Nanobody replacements against a bacterial short-chain dehydrogenase

This site on a bacterial short-chain dehydrogenase poses a mixed chemical problem. A binder must accommodate a cluster of arginines, a glycine-rich loop with exposed backbone, scattered carboxylates and a nonpolar patch. All structures and binding outcomes here are computed predictions, not experimental measurements.

Target: MALSADLTGRVAVVTGASSGIGRHFCGLLADSGATVVAAARRTERLAGLRRPDGRIIPETCDVTVTDDCERVVDRAAELGGPHILVNAAGFGDAVPALEHPVEEFRRTLDVDLTATFEMSVLAARAMDGRGGSIVNIASILGLVGSWPVTQAAYCAAKGGVVNLTRQLGAEWAEKDVRVNAIAPGWFPSEQTEEMLAREDSIRWLRRNTPMRRVGRLEELDGALLLLVDDASGFITGQTIAVDGGWTAR

Starting nanobody: QVQLVESGGGPVEAGGSLRLSCAASGRTADIYAMAWFRQAPGKEREFLSVLNLDYDHASIADSVKGRFTMSRDPAKITVYLQMNGLKPEDTAVYYCAATRSGFFFFSRSVEGYDDWGQGTQVTVSS

In silico complex, binder last:
Amino acid sequence: MALSADLTGRVAVVTGASSGIGRHFCGLLADSGATVVAAARRTERLAGLRRPDGRIIPETCDVTVTDDCERVVDRAAELGGPHILVNAAGFGDAVPALEHPVEEFRRTLDVDLTATFEMSVLAARAMDGRGGSIVNIASILGLVGSWPVTQAAYCAAKGGVVNLTRQLGAEWAEKDVRVNAIAPGWFPSEQTEEMLAREDSIRWLRRNTPMRRVGRLEELDGALLLLVDDASGFITGQTIAVDGGWTAR
Amino acid sequence: QVQLVESGGGPVEAGGSLRLSCAASGRTADIYAMAWFRQAPGKEREFLSVLNLDYDHASIADSVKGRFTMSRDPAKITVYLQMNGLKPEDTAVYYCAATRSGFFFFSRSVEGYDDWGQGTQVTVSS
């Protein structure tokens, strides 16, 4: 039996909704009964998420633009929420630290860390008097460094997200705003059987993952549903690694 | 599912410039990032640049920094590689690649890309 939650009547905001984990979580939350404001810069990538029940509402948003973030939260408020925020916007860049321009480092932090903070503040203000659940998409690279591929900016940003999650979870506990993170390991956003069968591209990941494989996007479902459900009302400030054992050793 | 067509290659004198184009067709809404690679005779494919379409963020290999620039057409999924100050060492087949996944760990290696163009030849004469 698969884990399920009843989110009927809840309003969720998902950033980074056009690809990867954010896109997947939009579907999961809508399947669970939530109305989802799906925020992304490229809303054309959200077309395949449209549903006959109207539960996924695309919204153009650059998370580094305050006015866009305010508009997304205002949209959720018009719908009676937000009750749930998923901060999934983010990107990385594999650049050696000695060759990494500071301005590109700042740009990564702006999207992956600063925007997570700003969206969280805006959502928490809109949750005043009601409470809610904020789920930040961190990374195993916020828990451990990246080796042999170098990603200093991404690691710094995601490490910041992990500790920001602790801080806001503690700081907003009296307001009943829970703040938690999921730290994914290696999850291709969309995969074909041909990609998964390529030994060269997966061999290193398999060797270094205790479960000897990359994850499937649906294997993140339990962590999200756990964190957004009211039954988890005593869980805040925590990070759940979903990584096939990567960070366990 | 996604088809990529490069254009703009050809002969050019040392010190000259070329602008390569890569037009994407098919399921282009699925594209997360597009990249340029090149392959000189007898060598492996070399990463040149990548543009993340979701965040409008470009990254370029140190070997061509300051000479090559990657950009996109805001109206459609077409990316460009502007190549200035061309040297004979830049002679290669230039390939466009696209990935549908956010699997950016391999963003600078061939394993990170799902779809490839046929390539366009750039020949820089001395």
């Amino acid at each position: 039996m698969a884990l399920s939650a009843d989110l009927t009547g809840r309003v969720a905001v998902v950033t980074g909704a056009s690809s990867g984990i954010g896109r997947h979580f939009c579907g999961l939350l809508a399947d669970s009964g939530a109305t989802v404001v799906a925020a992304a810069r490229r809303t054309e990538r959200l077309a395949g998420l449209r549903r006959p029940d109207g539960r996924i509402i695309p919204e153009t948003c650059d998370v580094t633009v305050t006015d866009d973030c305010e508009r997304v939260v205002d949209r959720a408020a018009e719908l009676g929420g937000p009750h749930i925020l998923v901060n999934a916007a983010g990107f990385g860049d594999a650049v050696p630290a000695l060759e990494h321009p500071v301005e590109e480092f700042r740009r990564t932090l702006d999207v992956d860390l600063t925007a997570t903070f700003e969206m969280s503040v805006l959502a928490a203000r809109a949750m005043d008097g009601r409470g809610g659940s904020i789920v930040n998409i961190a990374s195993i690279l916020g828990l451990v460094g990246s080796w042999p591929v170098t990603q200093a900016a991404y690691c710094a940003a995601k490490g910041g997200v992990v500790n920001l999650t602790r801080q806001l979870g503690a700081e907003w506990a009296e307001k009943d705003v829970r703040v938690n993170a999921i730290a994914p390991g290696w999850f291709p956003s969309e995969q074909t059987e041909e990609m998964l069968a390529r030994e060269d591209s997966i061999r290193w990941l398999r060797r270094n993952t205790p479960m000897r494989r990359v994850g499937r996007l649906e294997e993140l479902d339990g962590a999200l549903l756990l964190l957004v459900d009211d039954a988890s009302g005593f869980i805040t400030g925590q990070t759940i690694a979903v990584d096939g054992g990567w960070t366990a050793r | 599912q996604v088809q990529l067509v490069e254009s703009g290659g050809g002969p050019v004198e040392a010190g000259g410039s070329l602008r390569l184009s890569c037009a994407a067709s098919g399921r282009t809404a699925d594209i997360y990032a597009m990249a340029w690679f090149r392959q000189a005779p007898g060598k492996e494919r070399e990463f040149l640049s990548v543009l993340n379409l979701d965040y409008d963020h470009a990254s370029i290999a140190d070997s061509v920094k300051g000479r090559f620039t990657m950009s996109r057409d805001p109206a459609k999924i077409t990316v460009y590689l502007q190549m200035n100050g061309l040297k004979p060492e830049d002679t290669a087949v230039y390939y466009c690649a696209a990935t549908r996944s956010g699997f950016f760990f391999f963003s600078r290696s061939v394993e990170g890309y799902d779809d490839w163009g046929q390539g366009t030849q750039v020949t820089v004469s001395s």

Numbering is sequential along each chain. Each candidate is built on the incumbent, the best design so far, and compared with it.

Replacing binder Ala58 with Ile in CDR2 ranks better, and this candidate becomes the incumbent. Either side chain only grazes target Glu104. Elsewhere, binder Leu53 gains a backbone hydrogen bond to target Arg41, while binder Phe103 loses contact with target Met195. The benefit may be indirect, through the shape of the loop.

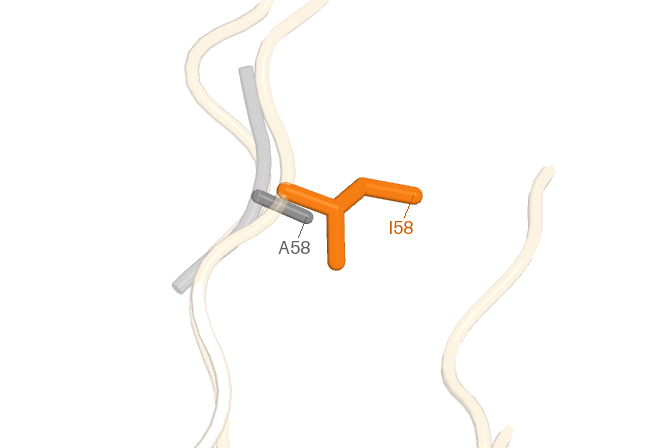
Binder Ala58 to Ile, old side chain gray and new orange, with no target residue (blue in the close-ups) near enough to draw. These views use one predicted model apiece and draw its polar contacts as dashes; the discussion ignores those that don't recur across predictions.

Binder Ala29 to Ile in CDR1, together with Ile58 to Asn, scores below the incumbent. Ile29 adds packing against target Arg45, and Asn58 remains peripheral. Binder Asp114 gains a salt bridge to target Arg198, but hydrogen bonds from binder Asp30, Leu53 and Asp54 to target Arg45, Arg41 and Ser18, respectively, disappear. Those losses may outweigh the gains, though neither replacement can be singled out.

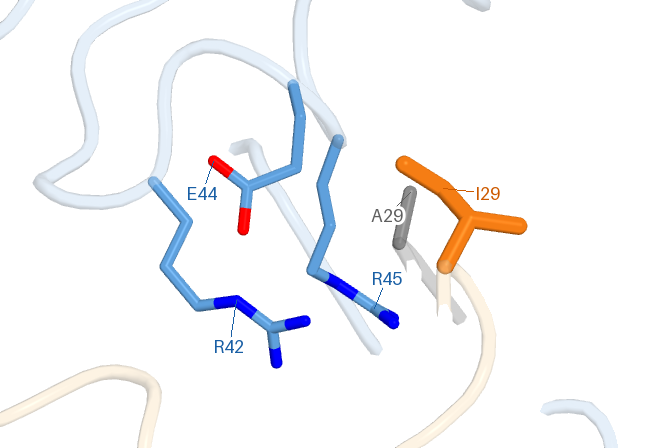
Binder Ala29 to Ile beside target Arg42, Glu44 and Arg45.

Changing binder Tyr55 to Gln in CDR2 is strongly disfavored by the calculation, which finds no reliable pose. The tyrosine lies against target Ala89, Gly90, Phe91 and Val111 and hydrogen-bonds to the Gly90 backbone. Glutamine can also donate hydrogen bonds, but it probably cannot replace the broad, flat ring.

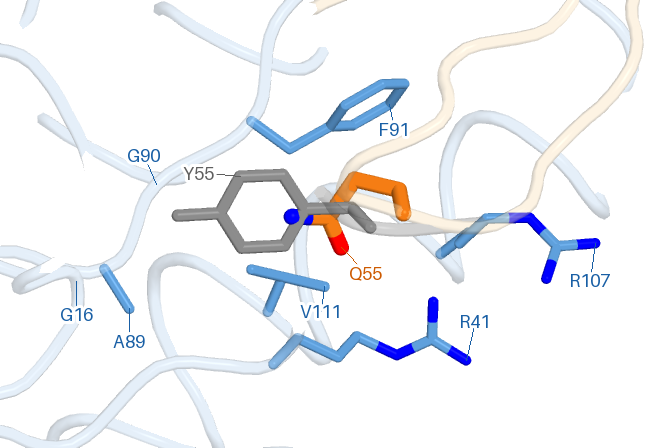
Binder Tyr55 to Gln among target Ala89, Gly90, Phe91, Arg107 and Val111.

With binder Arg100 to Pro and Phe104 to Ile, both in CDR3, the modelled interface improves, and both are carried forward. Proline gives up the arginine's hydrogen bond to the target Gln191 backbone. Where Phe104 has no consistent partner, Ile104 nestles against target Gly92, Asp93, Gln151 and Tyr154. Binder Phe105 and Phe106 gain target Leu205 and Ile202, respectively, and binder Ser107 hydrogen-bonds to target Asp93. A stiffer loop and a better-fitting side chain could each contribute.

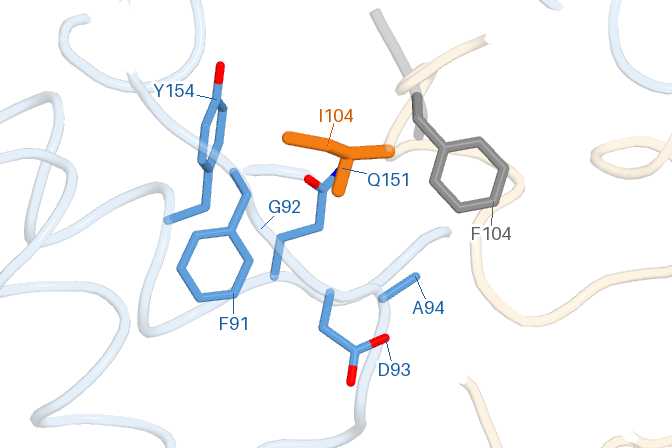
Binder Phe104 to Ile with target Gly92, Asp93, Gln151 and Tyr154.

The candidate with binder Phe106 to Leu ranks far worse. The CDR3 phenylalanine rests on target Ser201 and Ile202, whereas leucine keeps only Ile202. Contacts from binder Asp56, His57 and Ser107 to target Arg41, Arg107 and Asp93 also go. The ring may help seat the whole nanobody in a way that a smaller hydrophobic group cannot.

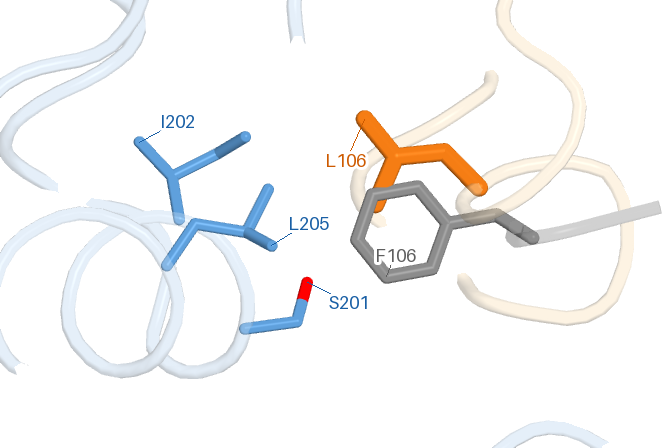
Binder Phe106 to Leu beside target Ser201, Ile202 and Leu205.

Binder Ala29 to Val scores about level with the incumbent and is not kept. Valine preserves the contact with target Glu44 and the backbone hydrogen bond to target Arg45, and adds packing on that arginine. The extra nonpolar bulk apparently earns little on this charged surface.

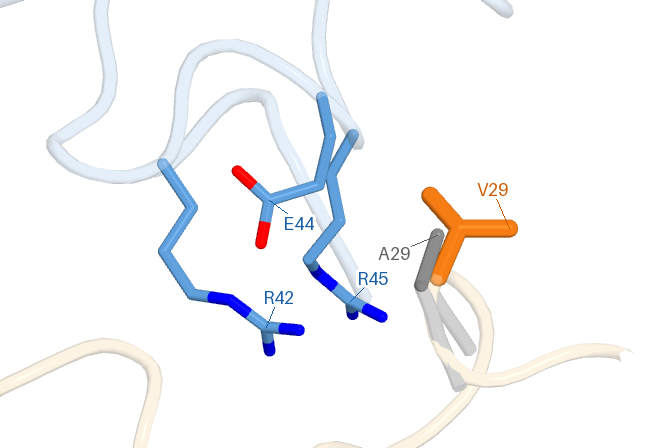
Binder Ala29 to Val near target Arg42, Glu44 and Arg45.

Under binder Asp54 to Glu and Ser59 to Asp, both in CDR2, the modelled interface deteriorates sharply, leaving no dependable pose. Asp54 forms salt bridges with target Arg42 and Arg45 and hydrogen-bonds to target Ser18, and a longer side chain may overshoot that arrangement. Ser59 hydrogen-bonds to target Asp93, which a new carboxylate could repel. Either change could be responsible.

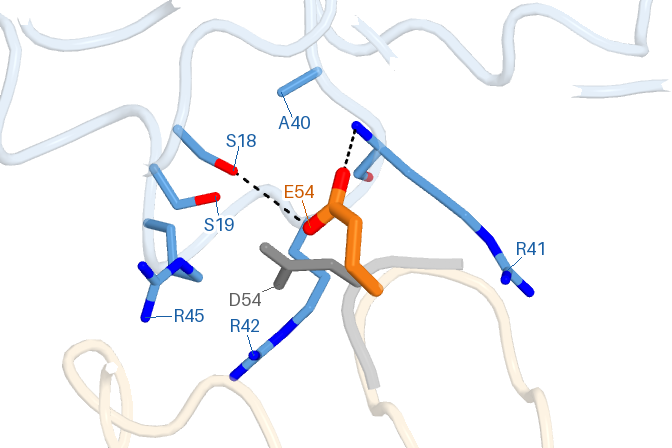
Binder Asp54 to Glu among target Ser18, Ser19, Arg41, Arg42 and Arg45.

Pairing binder Ala29 to Trp with Asp54 to Asn scores far below the incumbent, and the placement of the nanobody becomes uncertain. Asparagine has roughly the shape of aspartate but lacks the charge for salt bridges to target Arg42 and Arg45. Tryptophan might also crowd target Glu44 and Arg45, so lost charge is only one possible cause.

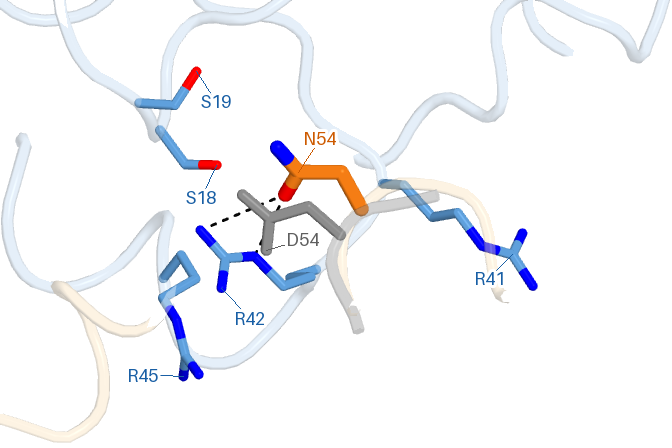
Binder Asp54 to Asn facing target Ser18, Arg41, Arg42 and Arg45.

Shortening binder Glu111 to Asp in CDR3 leaves the ranking essentially unchanged, so the incumbent stands. Glutamate lies close to the like-charged target Glu199, whereas aspartate hydrogen-bonds to target Arg198 and Ser201. Binder Phe103 and Phe106 also pick up target Met195. The contacts do not explain why this brings no gain.

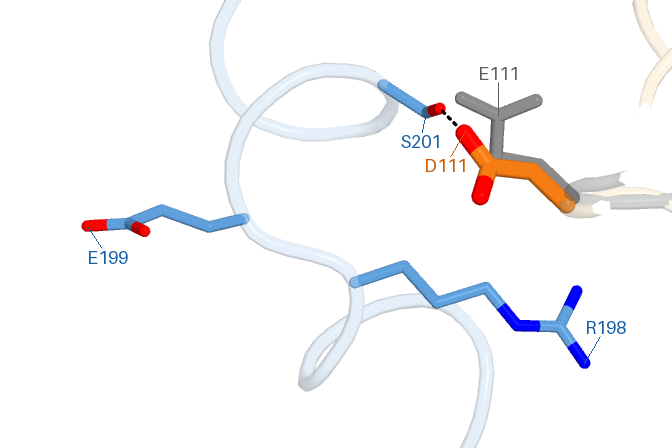
Binder Glu111 to Asp near target Arg198, Glu199 and Ser201.

The calculation heavily disfavors binder Ser59 to Leu combined with Phe105 to Asn, and yields no trustworthy pose. Phe105 in CDR3 sits against target Val149, Trp186, Trp204 and Leu205, a nonpolar surface poorly suited to a small amide. Leucine at 59 cannot make the serine's hydrogen bond to target Asp93. Lost packing is a plausible cause, but it is not isolated.

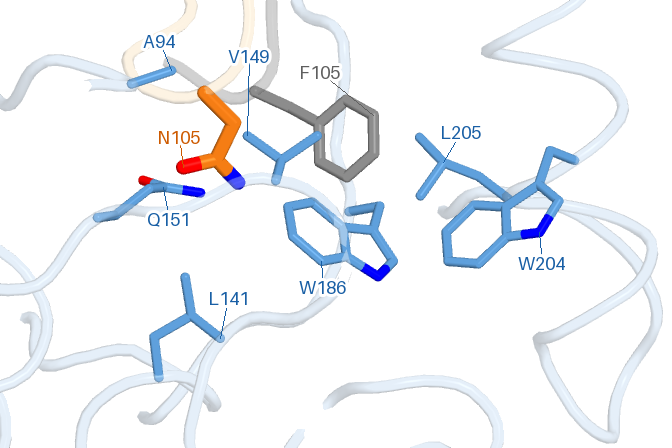
Binder Phe105 to Asn, laid onto the earlier design's pose, with target Val149, Trp186, Trp204 and Leu205.

Binder Tyr32 to Trp in CDR1, alongside Phe106 to Val, ranks much worse, without a convincing pose. Tyr32 only brushes target residues such as Ser19, Arg42 and Phe91, and a larger ring may not fit there. Valine removes the ring that rests on target Ser201 and Ile202. This agrees with the leucine result, though the tryptophan may share responsibility.

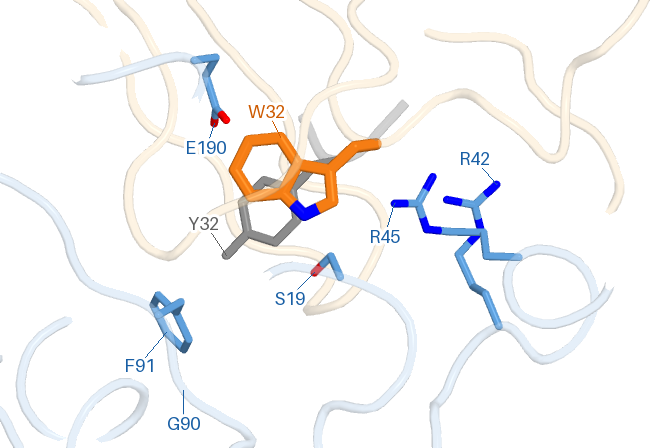
Binder Tyr32 to Trp among target Ser19, Arg42, Arg45, Gly90 and Phe91.

Binder Ser59 to Gly is about neutral and is set aside. The serine's hydrogen bond to target Asp93 disappears, but binder His57 forms one instead, while losing contact with target Arg107. Binder Ile104 also leaves Asp93. The hydroxyl thus seems dispensable, so its loss alone probably does not explain the outcomes with Asp or Leu at 59.

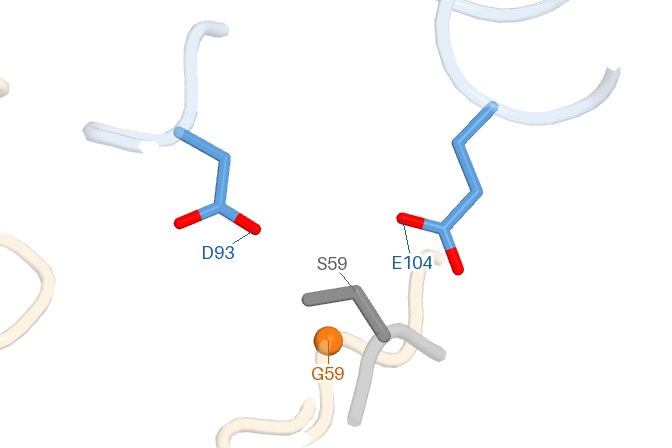
Binder Ser59 to Gly near target Asp93 and Glu104.

Combining binder Asp30 to Glu in CDR1 with Phe106 to Ile scores far below the incumbent. Position 30 loses its backbone hydrogen bond to target Arg45, and Ile106 holds no persistent contact. Binder Asp56 also loses its salt bridge to target Arg41, although binder Tyr32 and Ile104 reach target Ser19 and Trp186. The result again fits a need for the ring at 106, without excluding harm from Glu30.

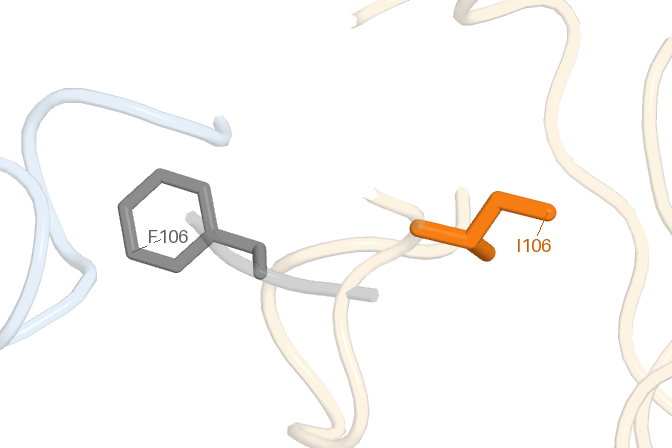
Binder Phe106 to Ile, with the old binder laid onto the new pose and no target residue close enough to draw.

Replacing binder Asp114 with Gly in CDR3 is favored by the calculation, and this candidate becomes the incumbent. Aspartate presses against target Met195, which glycine hardly reaches. Binder Phe103 gains target Leu196, binder Phe106 trades target Ile202 for Leu205, and binder Ser59 adds a hydrogen bond to target Glu104. Removing a charge beside a nonpolar residue, or freeing the backbone, may let the loop settle better.

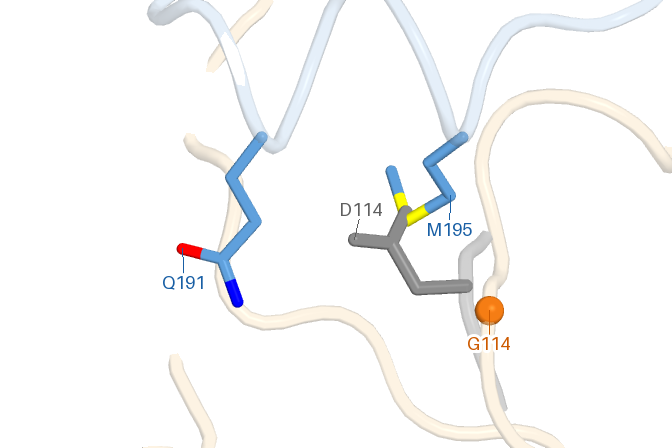
Binder Asp114 to Gly beside target Gln191 and Met195.

The best design overall carries Ile58, Pro100, Ile104 and Gly114. It ranks far better than the start, and its interface is predicted with confidence.

Final nanobody: QVQLVESGGGPVEAGGSLRLSCAASGRTADIYAMAWFRQAPGKEREFLSVLNLDYDHISIADSVKGRFTMSRDPAKITVYLQMNGLKPEDTAVYYCAATPSGFIFFSRSVEGYGDWGQGTQVTVSS

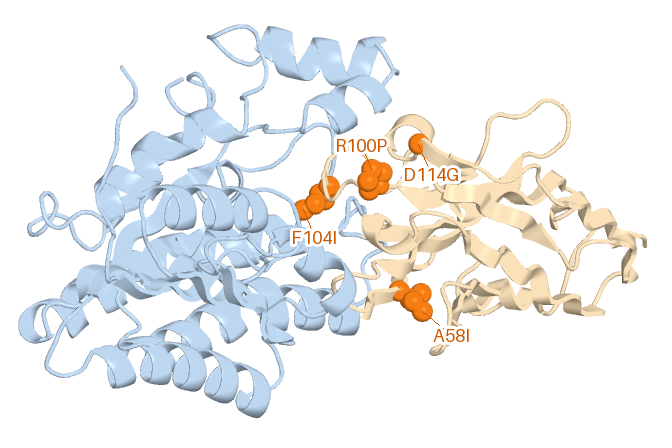
The whole final complex, target pale blue and binder pale orange, with side chains that differ from the start as orange spheres.

For this target, the predictions favor a CDR2 that combines charge with aromatic packing. Binder Asp54 offers a short carboxylate to target Arg42 and Arg45, while binder Tyr55 covers target Ala89 to Phe91. Ile is preferred to Ala at binder position 58, despite little direct contact.

In CDR3, binder Phe103, Phe105 and Phe106 cover the nonpolar surface around target Trp186, Leu196, Trp204 and Leu205. The calculations favor Pro100 and Ile104 as a pair, and Gly over Asp at 114. Modest changes at binder positions 29, 59 and 111 are tolerated without predicted gain.

The clearest replacements to avoid are those removing the rings at binder positions 55 and 106, each strongly disfavored in a single-replacement candidate. Lengthening or neutralizing Asp54 and making position 105 polar also look risky in the predictions, though that evidence comes only from paired replacements.